Student: What surface of the target does this minibinder cover?

Tutor: It covers a patch of helices and loops on the damage-inducible protein DinB from Flavobacteriaceae, with a mixture of aromatic, polar and charged side chains. All the structures and binding effects we discuss are computed predictions, not laboratory measurements.

Student: Here is the target: MKASDLPEIEYPQFYKPYIIALKDLELDQILVHSKSSFLETLSLLKETDLNFRYAKGKWSVAELLIHIIDTERIFQYRVLRLARNDKTKLPGFEQDDYINFSNAENRTLESLIQEFDVVRDSSILLKESLTQSSLEYMGNVSGGSMSVRAILFMLAGHVVHHEKILRERYLNL

And here is the starting binder, 64 residues long: VSSAFSEAEREAMRRYFRRRRRRYGLNSPDELMDDFEVHIGPIDDAAALRAYFQYLLDNDDLHR

Predicted complex (target, then binder):
């Protein structure tokens, strides 16, 4: 299934720009492809980049990376619950509040890269474990209706989006 | 307000708008659009979102 084939009823309209940015990428490729792309971008960073903010009120590079990693873990949890046909309503989270407690200023670049690498591999293994029928299961996530496969596309779309931000706003590429 | 957004989406955006504007002094649609793209997500309909942010700025009764 291509990202462009994902039925719009399987995700809230708020997520549509993330899905559209994936164009024709296939579900079986998007997690591996976006992992490789993001790791290549991270290889451009230096340790001294971690505390950089391109403007007042923006996340530092370290905080941006932690946001990506936090979001991956939360989305994996959502994938797991829905794929087990669990109909419990799942809450959202406050991104800025998570960053405030992240201890971002004490992280090393190597530790953040390694953490993303491991967490994305966990996402890939989770996705590989799922049946075709479980990919279509629906649930209430942060007050909206999402399918398991929509959340998997969102894992890729979220990283693709923030990779674009990192390159354009922080690295001036 | 724009029909591109559900009422739940508008409420969530009003809550995030007030928190971030107050905390970081975001006083123009351009600043809000940049903040939204980094801290919230990609922009689908820039004209609609800009208009909504201008509406929120015009109707904000905070002490700014």
């Amino acid at each position: 299934m291509k990202a462009s084939d994902l039925p719009e009823i399987e995700y809230p309209q708020f997520y549509k720009p993330y899905i559209i940015a994936l164009k024709d990428l296939e579900l079986d490729q998007i997690l591996v492809h976006s992992k490789s792309s993001f790791l290549e971008t991270l290889s451009l960073l230096k340790e001294t980049d971690l505390n950089f903010r391109y403007a007042k009120g923006k996340w530092s590079v370290a905080e941006l990376l932690i946001h990506i990693i936090d979001t991956e873990r939360i989305f994996q949890y959502r994938v797991l619950r829905l794929a087990r046909n669990d109909k419990t309503k799942l809450p959202g989270f406050e991104q800025d509040d998570y960053i405030n407690f992240s201890n971002a200023e004490n992280r090393t670049l190597e530790s953040l890269i390694q953490e993303f690498d491991v967490v994305r591999d966990s996402s890939i293994l989770l996705k590989e474990s799922l049946t075709q029928s479980s990919l279509e299961y629906m649930g209430n996530v942060s007050g909206g209706s999402m399918s398991v496969r929509a959340i998997l596309f969102m894992l890729a779309g979220h990283v693709v989006h923030h990779e674009k931000i990192l390159r354009e706003r922080y690295l001036n590429l | 307000v724009s029909s591109a957004f559900s009422e739940a989406e508008r409420e969530a955006m009003r809550r995030y708008f007030r928190r971030r504007r107050r905390r970081y002094g975001l006083n123009s649609p351009d600043e809000l659009m940049d903040d939204f793209e980094v801290h919230i997500g990609p922009i689908d309909d820039a004209a609609a979102l800009r208009a909504y942010f201008q509406y929120l700025l015009d109707n904000d009764d905070l002490h700014r």

My colleague thinks the H39R candidate binds more poorly than this first incumbent. Is that true?

Tutor: Yes, the prediction agrees. The mutation puts a longer, positively charged side chain in the binder's second helix. Neither design settles into a reliable position on the target, so contacts cannot explain the loss.

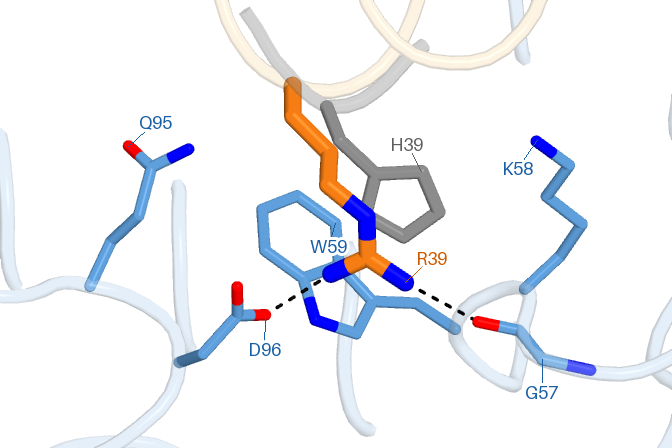
H39R is shown with the old side chain in gray, the new one in orange, and target Gly57, Lys58, Trp59, Gln95 and Asp96 in blue. Each close-up shows one of several predicted models, with close polar atoms joined by dashes; the text counts only contacts that most of the models share.

Student: Weaker or stronger: the binder with R20M?

Tutor: Weaker, as modelled. Methionine removes a positive charge from the binder's first helix, but the placement on the target is still too uncertain to say what that costs.

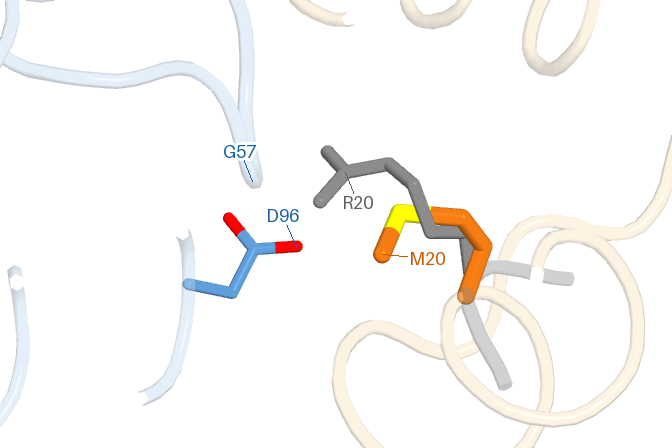
R20M is shown beside target Gly57 and Asp96.

Student: If the Y24K candidate were made, would it lose grip?

Tutor: Yes, its grip is predicted to loosen. An aromatic ring in the first helix gives way to a flexible, charged chain, again with no trustworthy contacts to interpret. The starting design remains the incumbent.

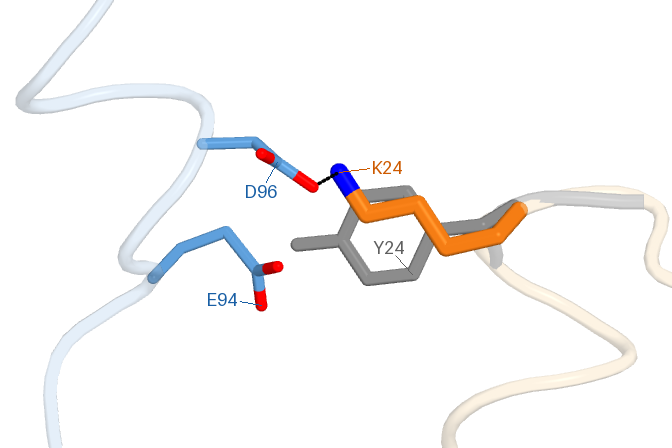
Y24K appears near target Glu94 and Asp96, with the old binder laid onto the new pose.

Student: Is M13L with V38A an upgrade?

Tutor: Yes, a predicted upgrade, and the new incumbent. The binder now has a definite placement. Its Leu13, in the first helix, rests against target Phe14, while its Ala38, in the second, only grazes target Tyr54, Lys58, His162, Ile165 and Arg169. Leucine may suit the aromatic ring, and the smaller alanine may let its helix settle, but neither mutation can take the credit alone.

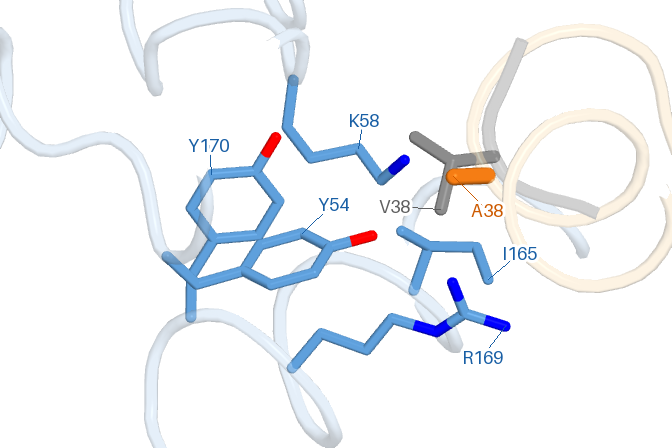
V38A is shown among target Tyr54, Lys58, Ile165, Arg169 and Tyr170.

Student: My colleague expects E37K with D44E to bind more poorly than the incumbent. Do you agree?

Tutor: Yes, that is the prediction. In the second helix, binder Lys37 keeps the backbone hydrogen bond to target His161 but loses glutamate's salt bridge to target Arg169, bringing like charges together. Binder His39 also loses its hydrogen bond to the backbone of target Trp59. In the loop, binder Glu44 retains contact with target Pro17 and adds packing and a salt bridge with target Lys16. The losses plausibly outweigh that gain.

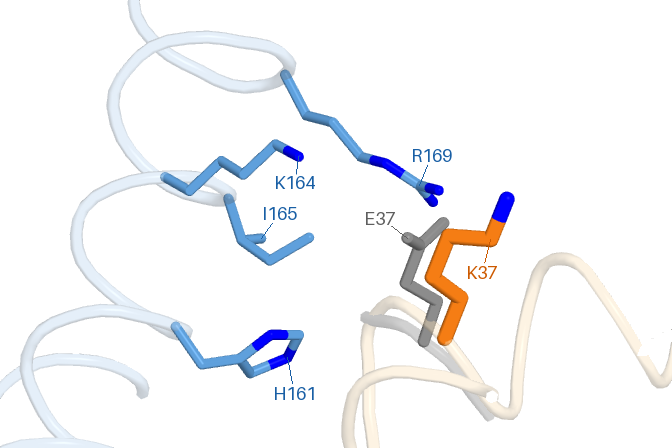
E37K is shown with target His161, Lys164, Ile165 and Arg169.

Student: Weaker or stronger with A4L?

Tutor: Neither, by the prediction, so the incumbent stays. Binder Ala4, in a loop near the start of the chain, just brushes target Gln13, and leucine finds no lasting contact. The extra hydrophobic bulk seems to go unused.

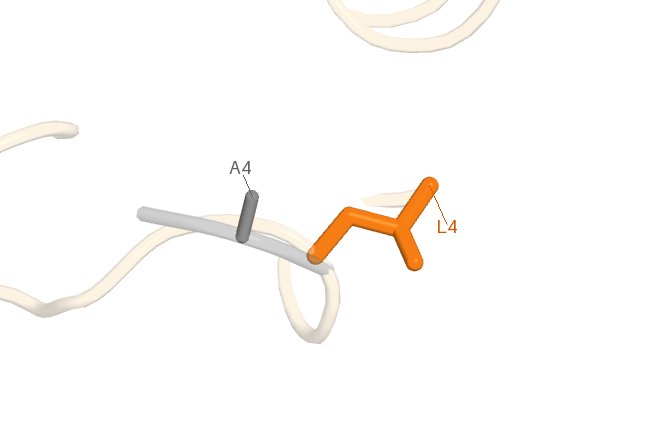
A4L is shown with no target residue close enough to draw.

Student: Would Y24K loosen the grip of the present incumbent?

Tutor: Yes, a looser grip is expected. Binder Tyr24 lies against target Gly57, and with lysine the complex no longer has a reliable arrangement. Glycine leaves its backbone exposed, which may make a good resting place for a flat ring.

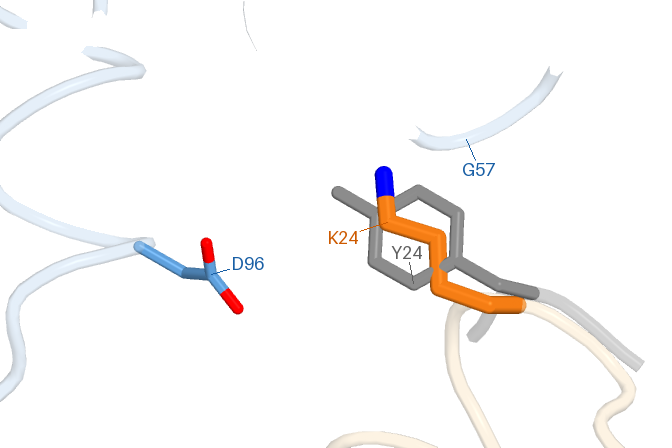
Y24K is shown beside target Gly57 and Asp96.

Student: Is A38L an upgrade?

Tutor: No, a computed downgrade. Where alanine makes only glancing contact, leucine packs against target Tyr54, Lys58 and Trp59. However, binder Glu9 and Leu13 stop packing against target Phe14, and binder His39 against target Lys58. The larger side chain probably shifts the binder, gaining local contact at the expense of the wider fit.

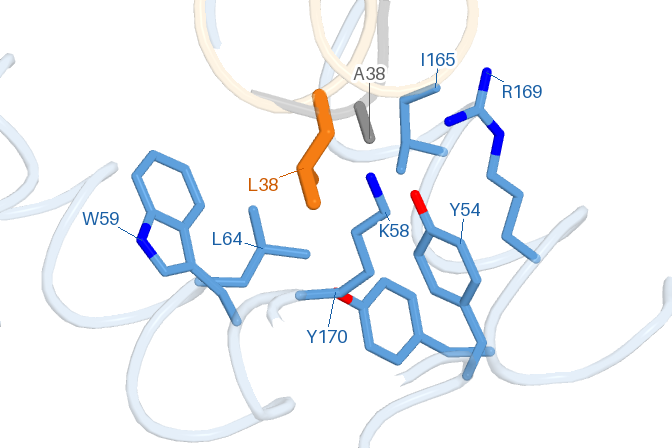
A38L is shown among target residues including Tyr54, Lys58, Trp59 and Ile165.

Student: My colleague suspects that F5L, E9F and E37M together weaken binding. What is your opinion?

Tutor: Your colleague is right as far as prediction goes, and the loss is large. In the incumbent, loop residue Phe5 and first-helix Glu9 both pack against target Phe14, Glu9 hydrogen bonds to its backbone, and Glu37 pairs with target Arg169. The candidate removes the ring and both carboxylates, and cannot be placed with confidence. Disturbing separate anchors at once may be the cause, though the blame cannot be divided.

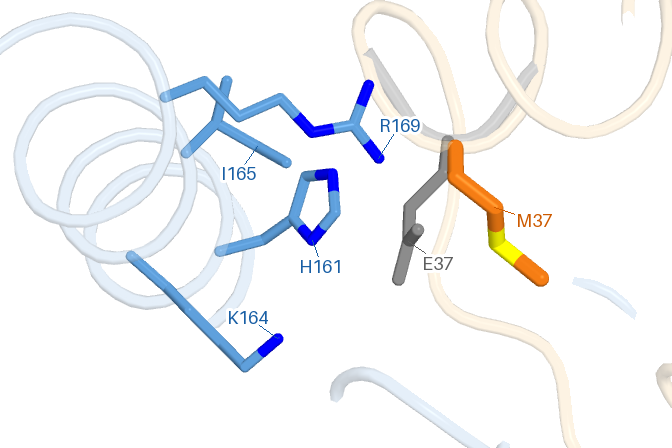
E37M appears near target His161, Lys164, Ile165 and Arg169, with the variant laid onto the earlier design's pose.

Student: Weaker or stronger: E37L by itself?

Tutor: Weaker, in the prediction. The backbone hydrogen bond to target His161 survives, but the salt bridge to target Arg169 goes, and new packing of binder Ile43 against target Phe14 apparently does not compensate. This single mutation suggests that the negative charge matters, consistent with the candidates carrying lysine or methionine there.

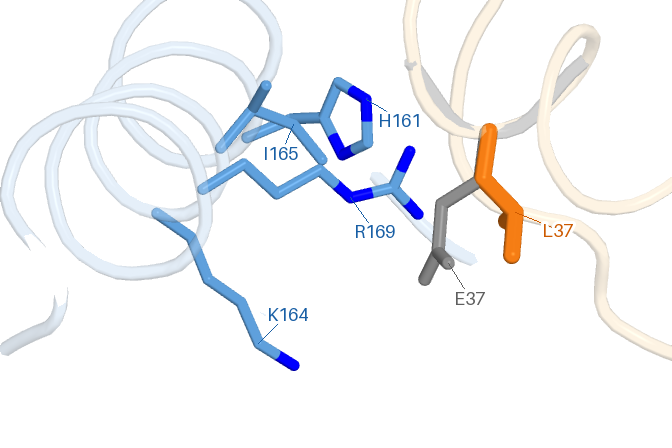
E37L is shown with target His161, Lys164, Ile165 and Arg169.

Student: If the R20K candidate were made, would it lose grip?

Tutor: No, its modelled grip stays about the same, and the incumbent stands. Lysine keeps arginine's salt bridge to target Asp96 but not its hydrogen bond to the backbone of target Gly57. Binder Ala38 gains packing against target Lys58, while binder Tyr24 leaves target Gly57 and binder Asp35 loses its bridge to Lys58. Positive charge may be the main requirement here, which would fit methionine's poorer showing in the starting design.

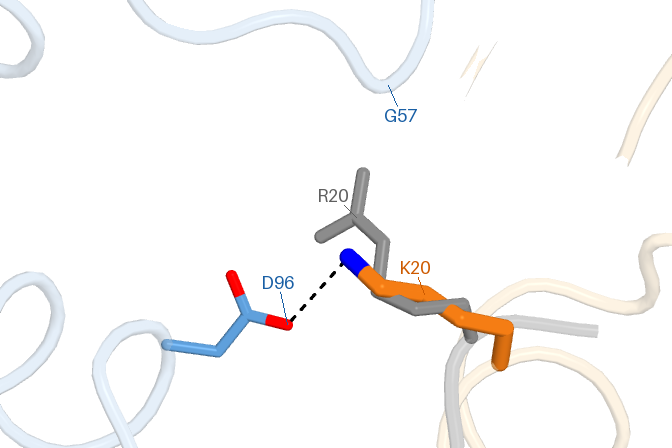
R20K is shown beside target Gly57 and Asp96.

Student: Is the combination of R19H, R23A and D35P an upgrade?

Tutor: No, a large predicted downgrade, with no dependable placement. In the incumbent's first helix, Arg19 packs and forms a salt bridge with target Glu94, while Arg23 skims target Asp96, Asp97 and Asn100. In its second, Asp35 pairs with target Lys58. The mutations remove the charges behind both bridges, and proline, lacking a backbone amide hydrogen, may distort the helix. Any of these could contribute.

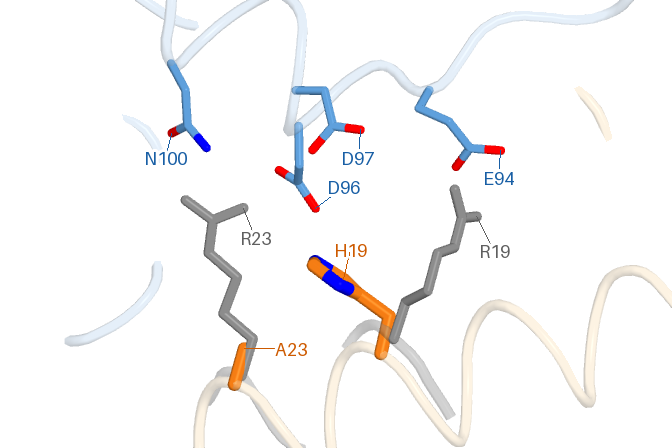
R19H and R23A appear near target Glu94, Asp96, Asp97 and Asn100, with the variant laid onto the earlier design's pose.

Student: Does R23E bind more poorly than the incumbent, as my colleague thinks?

Tutor: No, it is predicted to bind more strongly, and R23E joins M13L and V38A in the incumbent. Arginine's light contact with target Asp96, Asp97 and Asn100 disappears, and glutamate has no steady partner on the target. Binder Ala38 gains packing against target Lys58, but the contacts do not really explain the result. Glutamate might stabilize the arginine-rich first helix by easing repulsion within it.

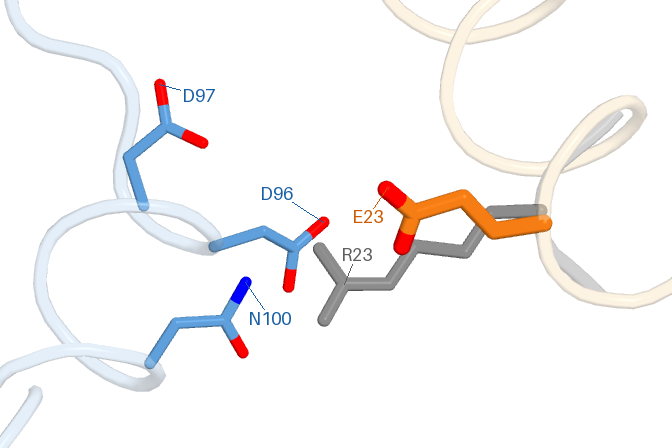
R23E is shown with target Asp96, Asp97 and Asn100.

Student: Weaker or stronger: H39R with D44P?

Tutor: Neither, as computed, so the pair is not adopted. Binder Arg39 keeps the packing against target Trp59 and the backbone hydrogen bond to target Gln95. It trades histidine's Lys58 packing and bond to the Trp59 backbone for a bond to the backbone of target Gly57 and a salt bridge with target Asp96. Binder Pro44 reaches target Phe14 as well as Pro17. Elsewhere, binder Ala8 meets target Gly143, while binder Arg20 loses its Gly57 bond and binder Ala38 its Lys58 packing. The gains and losses may cancel.

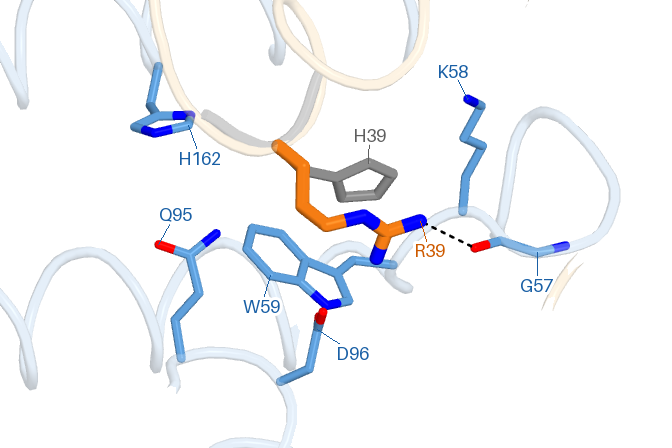
H39R is shown among target Gly57, Lys58, Trp59, Gln95, Asp96 and His162.

Student: Would a Y24W candidate lose grip?

Tutor: Yes, its predicted grip loosens. Tryptophan lies against target Gly57 just as tyrosine does, so the contacts offer no explanation. Since lysine also fares worse, tyrosine's particular size and shape may matter.

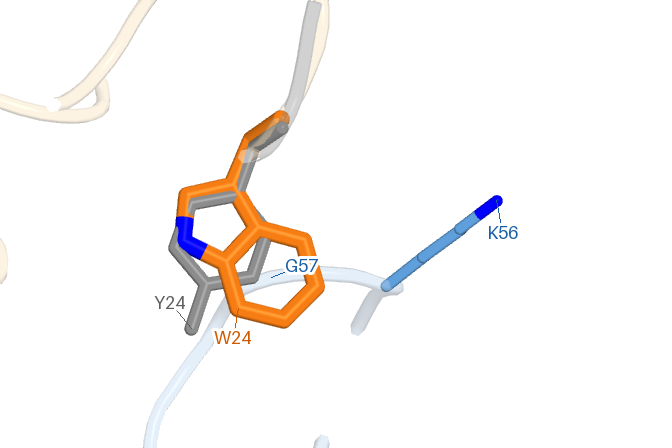
Y24W is shown beside target Lys56 and Gly57.

Student: Are Y16F, I43P and D44P together an upgrade?

Tutor: Yes, a modelled upgrade, and all three enter the incumbent. Binder position 16, in the first helix, has no steady target contact with either ring, and loop position 43 only brushes target Pro17 before and after. Binder Pro44 adds target Phe14 to aspartate's contact with Pro17. Again binder Ala8 gains target Gly143, and binder Arg20 loses its bond to target Gly57. The prolines may stiffen the loop against this nonpolar patch, but no mutation is isolated, and D44P brings no net gain when paired with H39R.

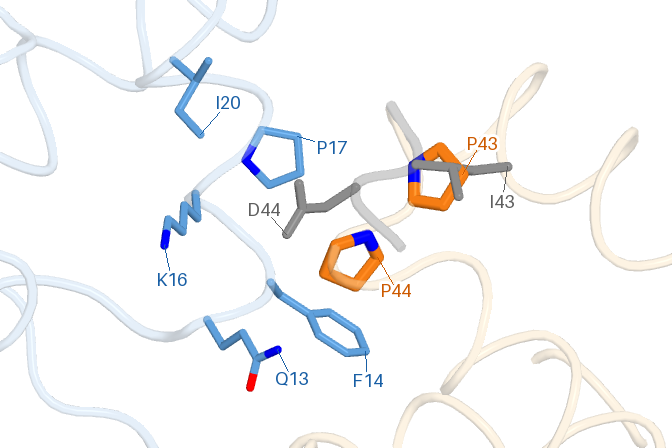
D44P and I43P are shown with target Gln13, Phe14, Lys16, Pro17 and Ile20.

Student: My colleague thinks G41M binds more poorly than this incumbent. Is that so?

Tutor: No, stronger binding is predicted, and it becomes the incumbent. Binder Gly41, in the loop after the second helix, scarcely reaches target Tyr18 and His161. Methionine nestles against target Phe14, Tyr15, Pro17 and Tyr18, where its flexible, nonpolar chain probably fills space that glycine leaves empty. Binder Arg20 regains its bond to target Gly57, although binder Glu9 loses its bond to the Phe14 backbone and binder Pro42 its packing against Tyr18.

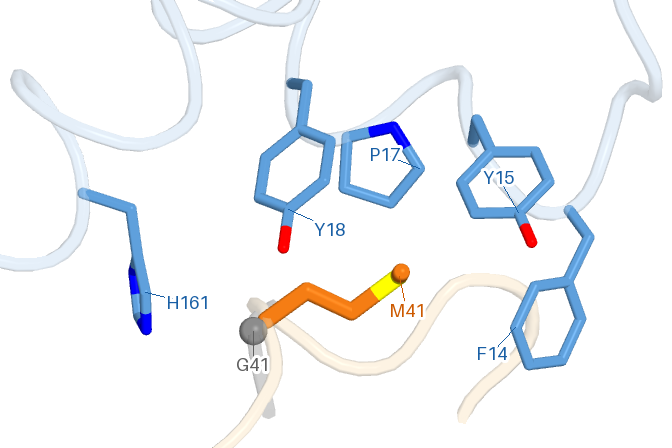
G41M is shown among target Phe14, Tyr15, Pro17, Tyr18 and His161.

Student: Which design is best overall?

Tutor: The one carrying M13L, Y16F, R23E, V38A, G41M, I43P and D44P. Its predicted binding is far better than the starting design's, and its interface is modelled with confidence.

Its sequence is: VSSAFSEAEREALRRFFRRRRREYGLNSPDELMDDFEAHIMPPPDAAALRAYFQYLLDNDDLHR

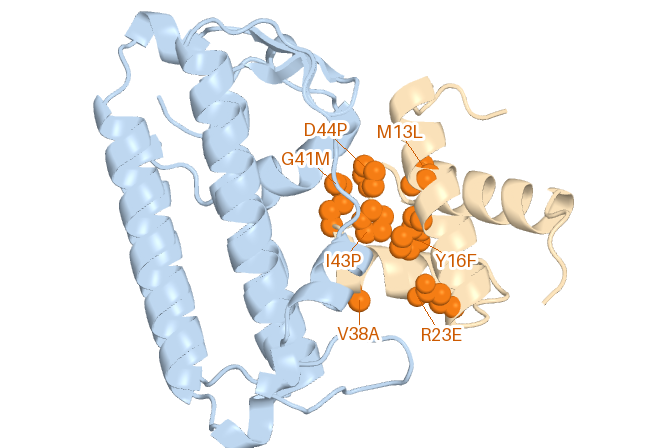
The whole final complex is shown with the target in pale blue, the binder in pale orange, and side chains that differ from the start as orange spheres.

Student: So what does this target want from a binder?

Tutor: The predictions favor nonpolar cover for target Phe14, Tyr15, Pro17 and Tyr18. Binder Met41 spans that patch, with Phe5, Leu13, Phe36 and Pro44 gathered around Phe14, and Pro42 against Pro17.

They also favor complementary charges. Binder Arg19 meets target Glu94 and Asp97, and arginine or lysine at binder position 20 meets target Asp96. The binder's acidic Asp34, Asp35 and Glu37 face target Lys58 and Arg169. Along the target loop from Gly57 to Trp59, the favored binder residues are Tyr24, a small Ala38 and a hydrogen-bonding His39.

The predictions argue against removing the acid at binder position 37, putting leucine's bulk at 38, or replacing Tyr24 with lysine or tryptophan. The largest predicted losses come from combinations that strip several anchors at once, one of which also puts proline in a helix. Added bulk is favored where it appears to fill empty space, as at binder position 41, and disfavored where it seems to push other contacts apart.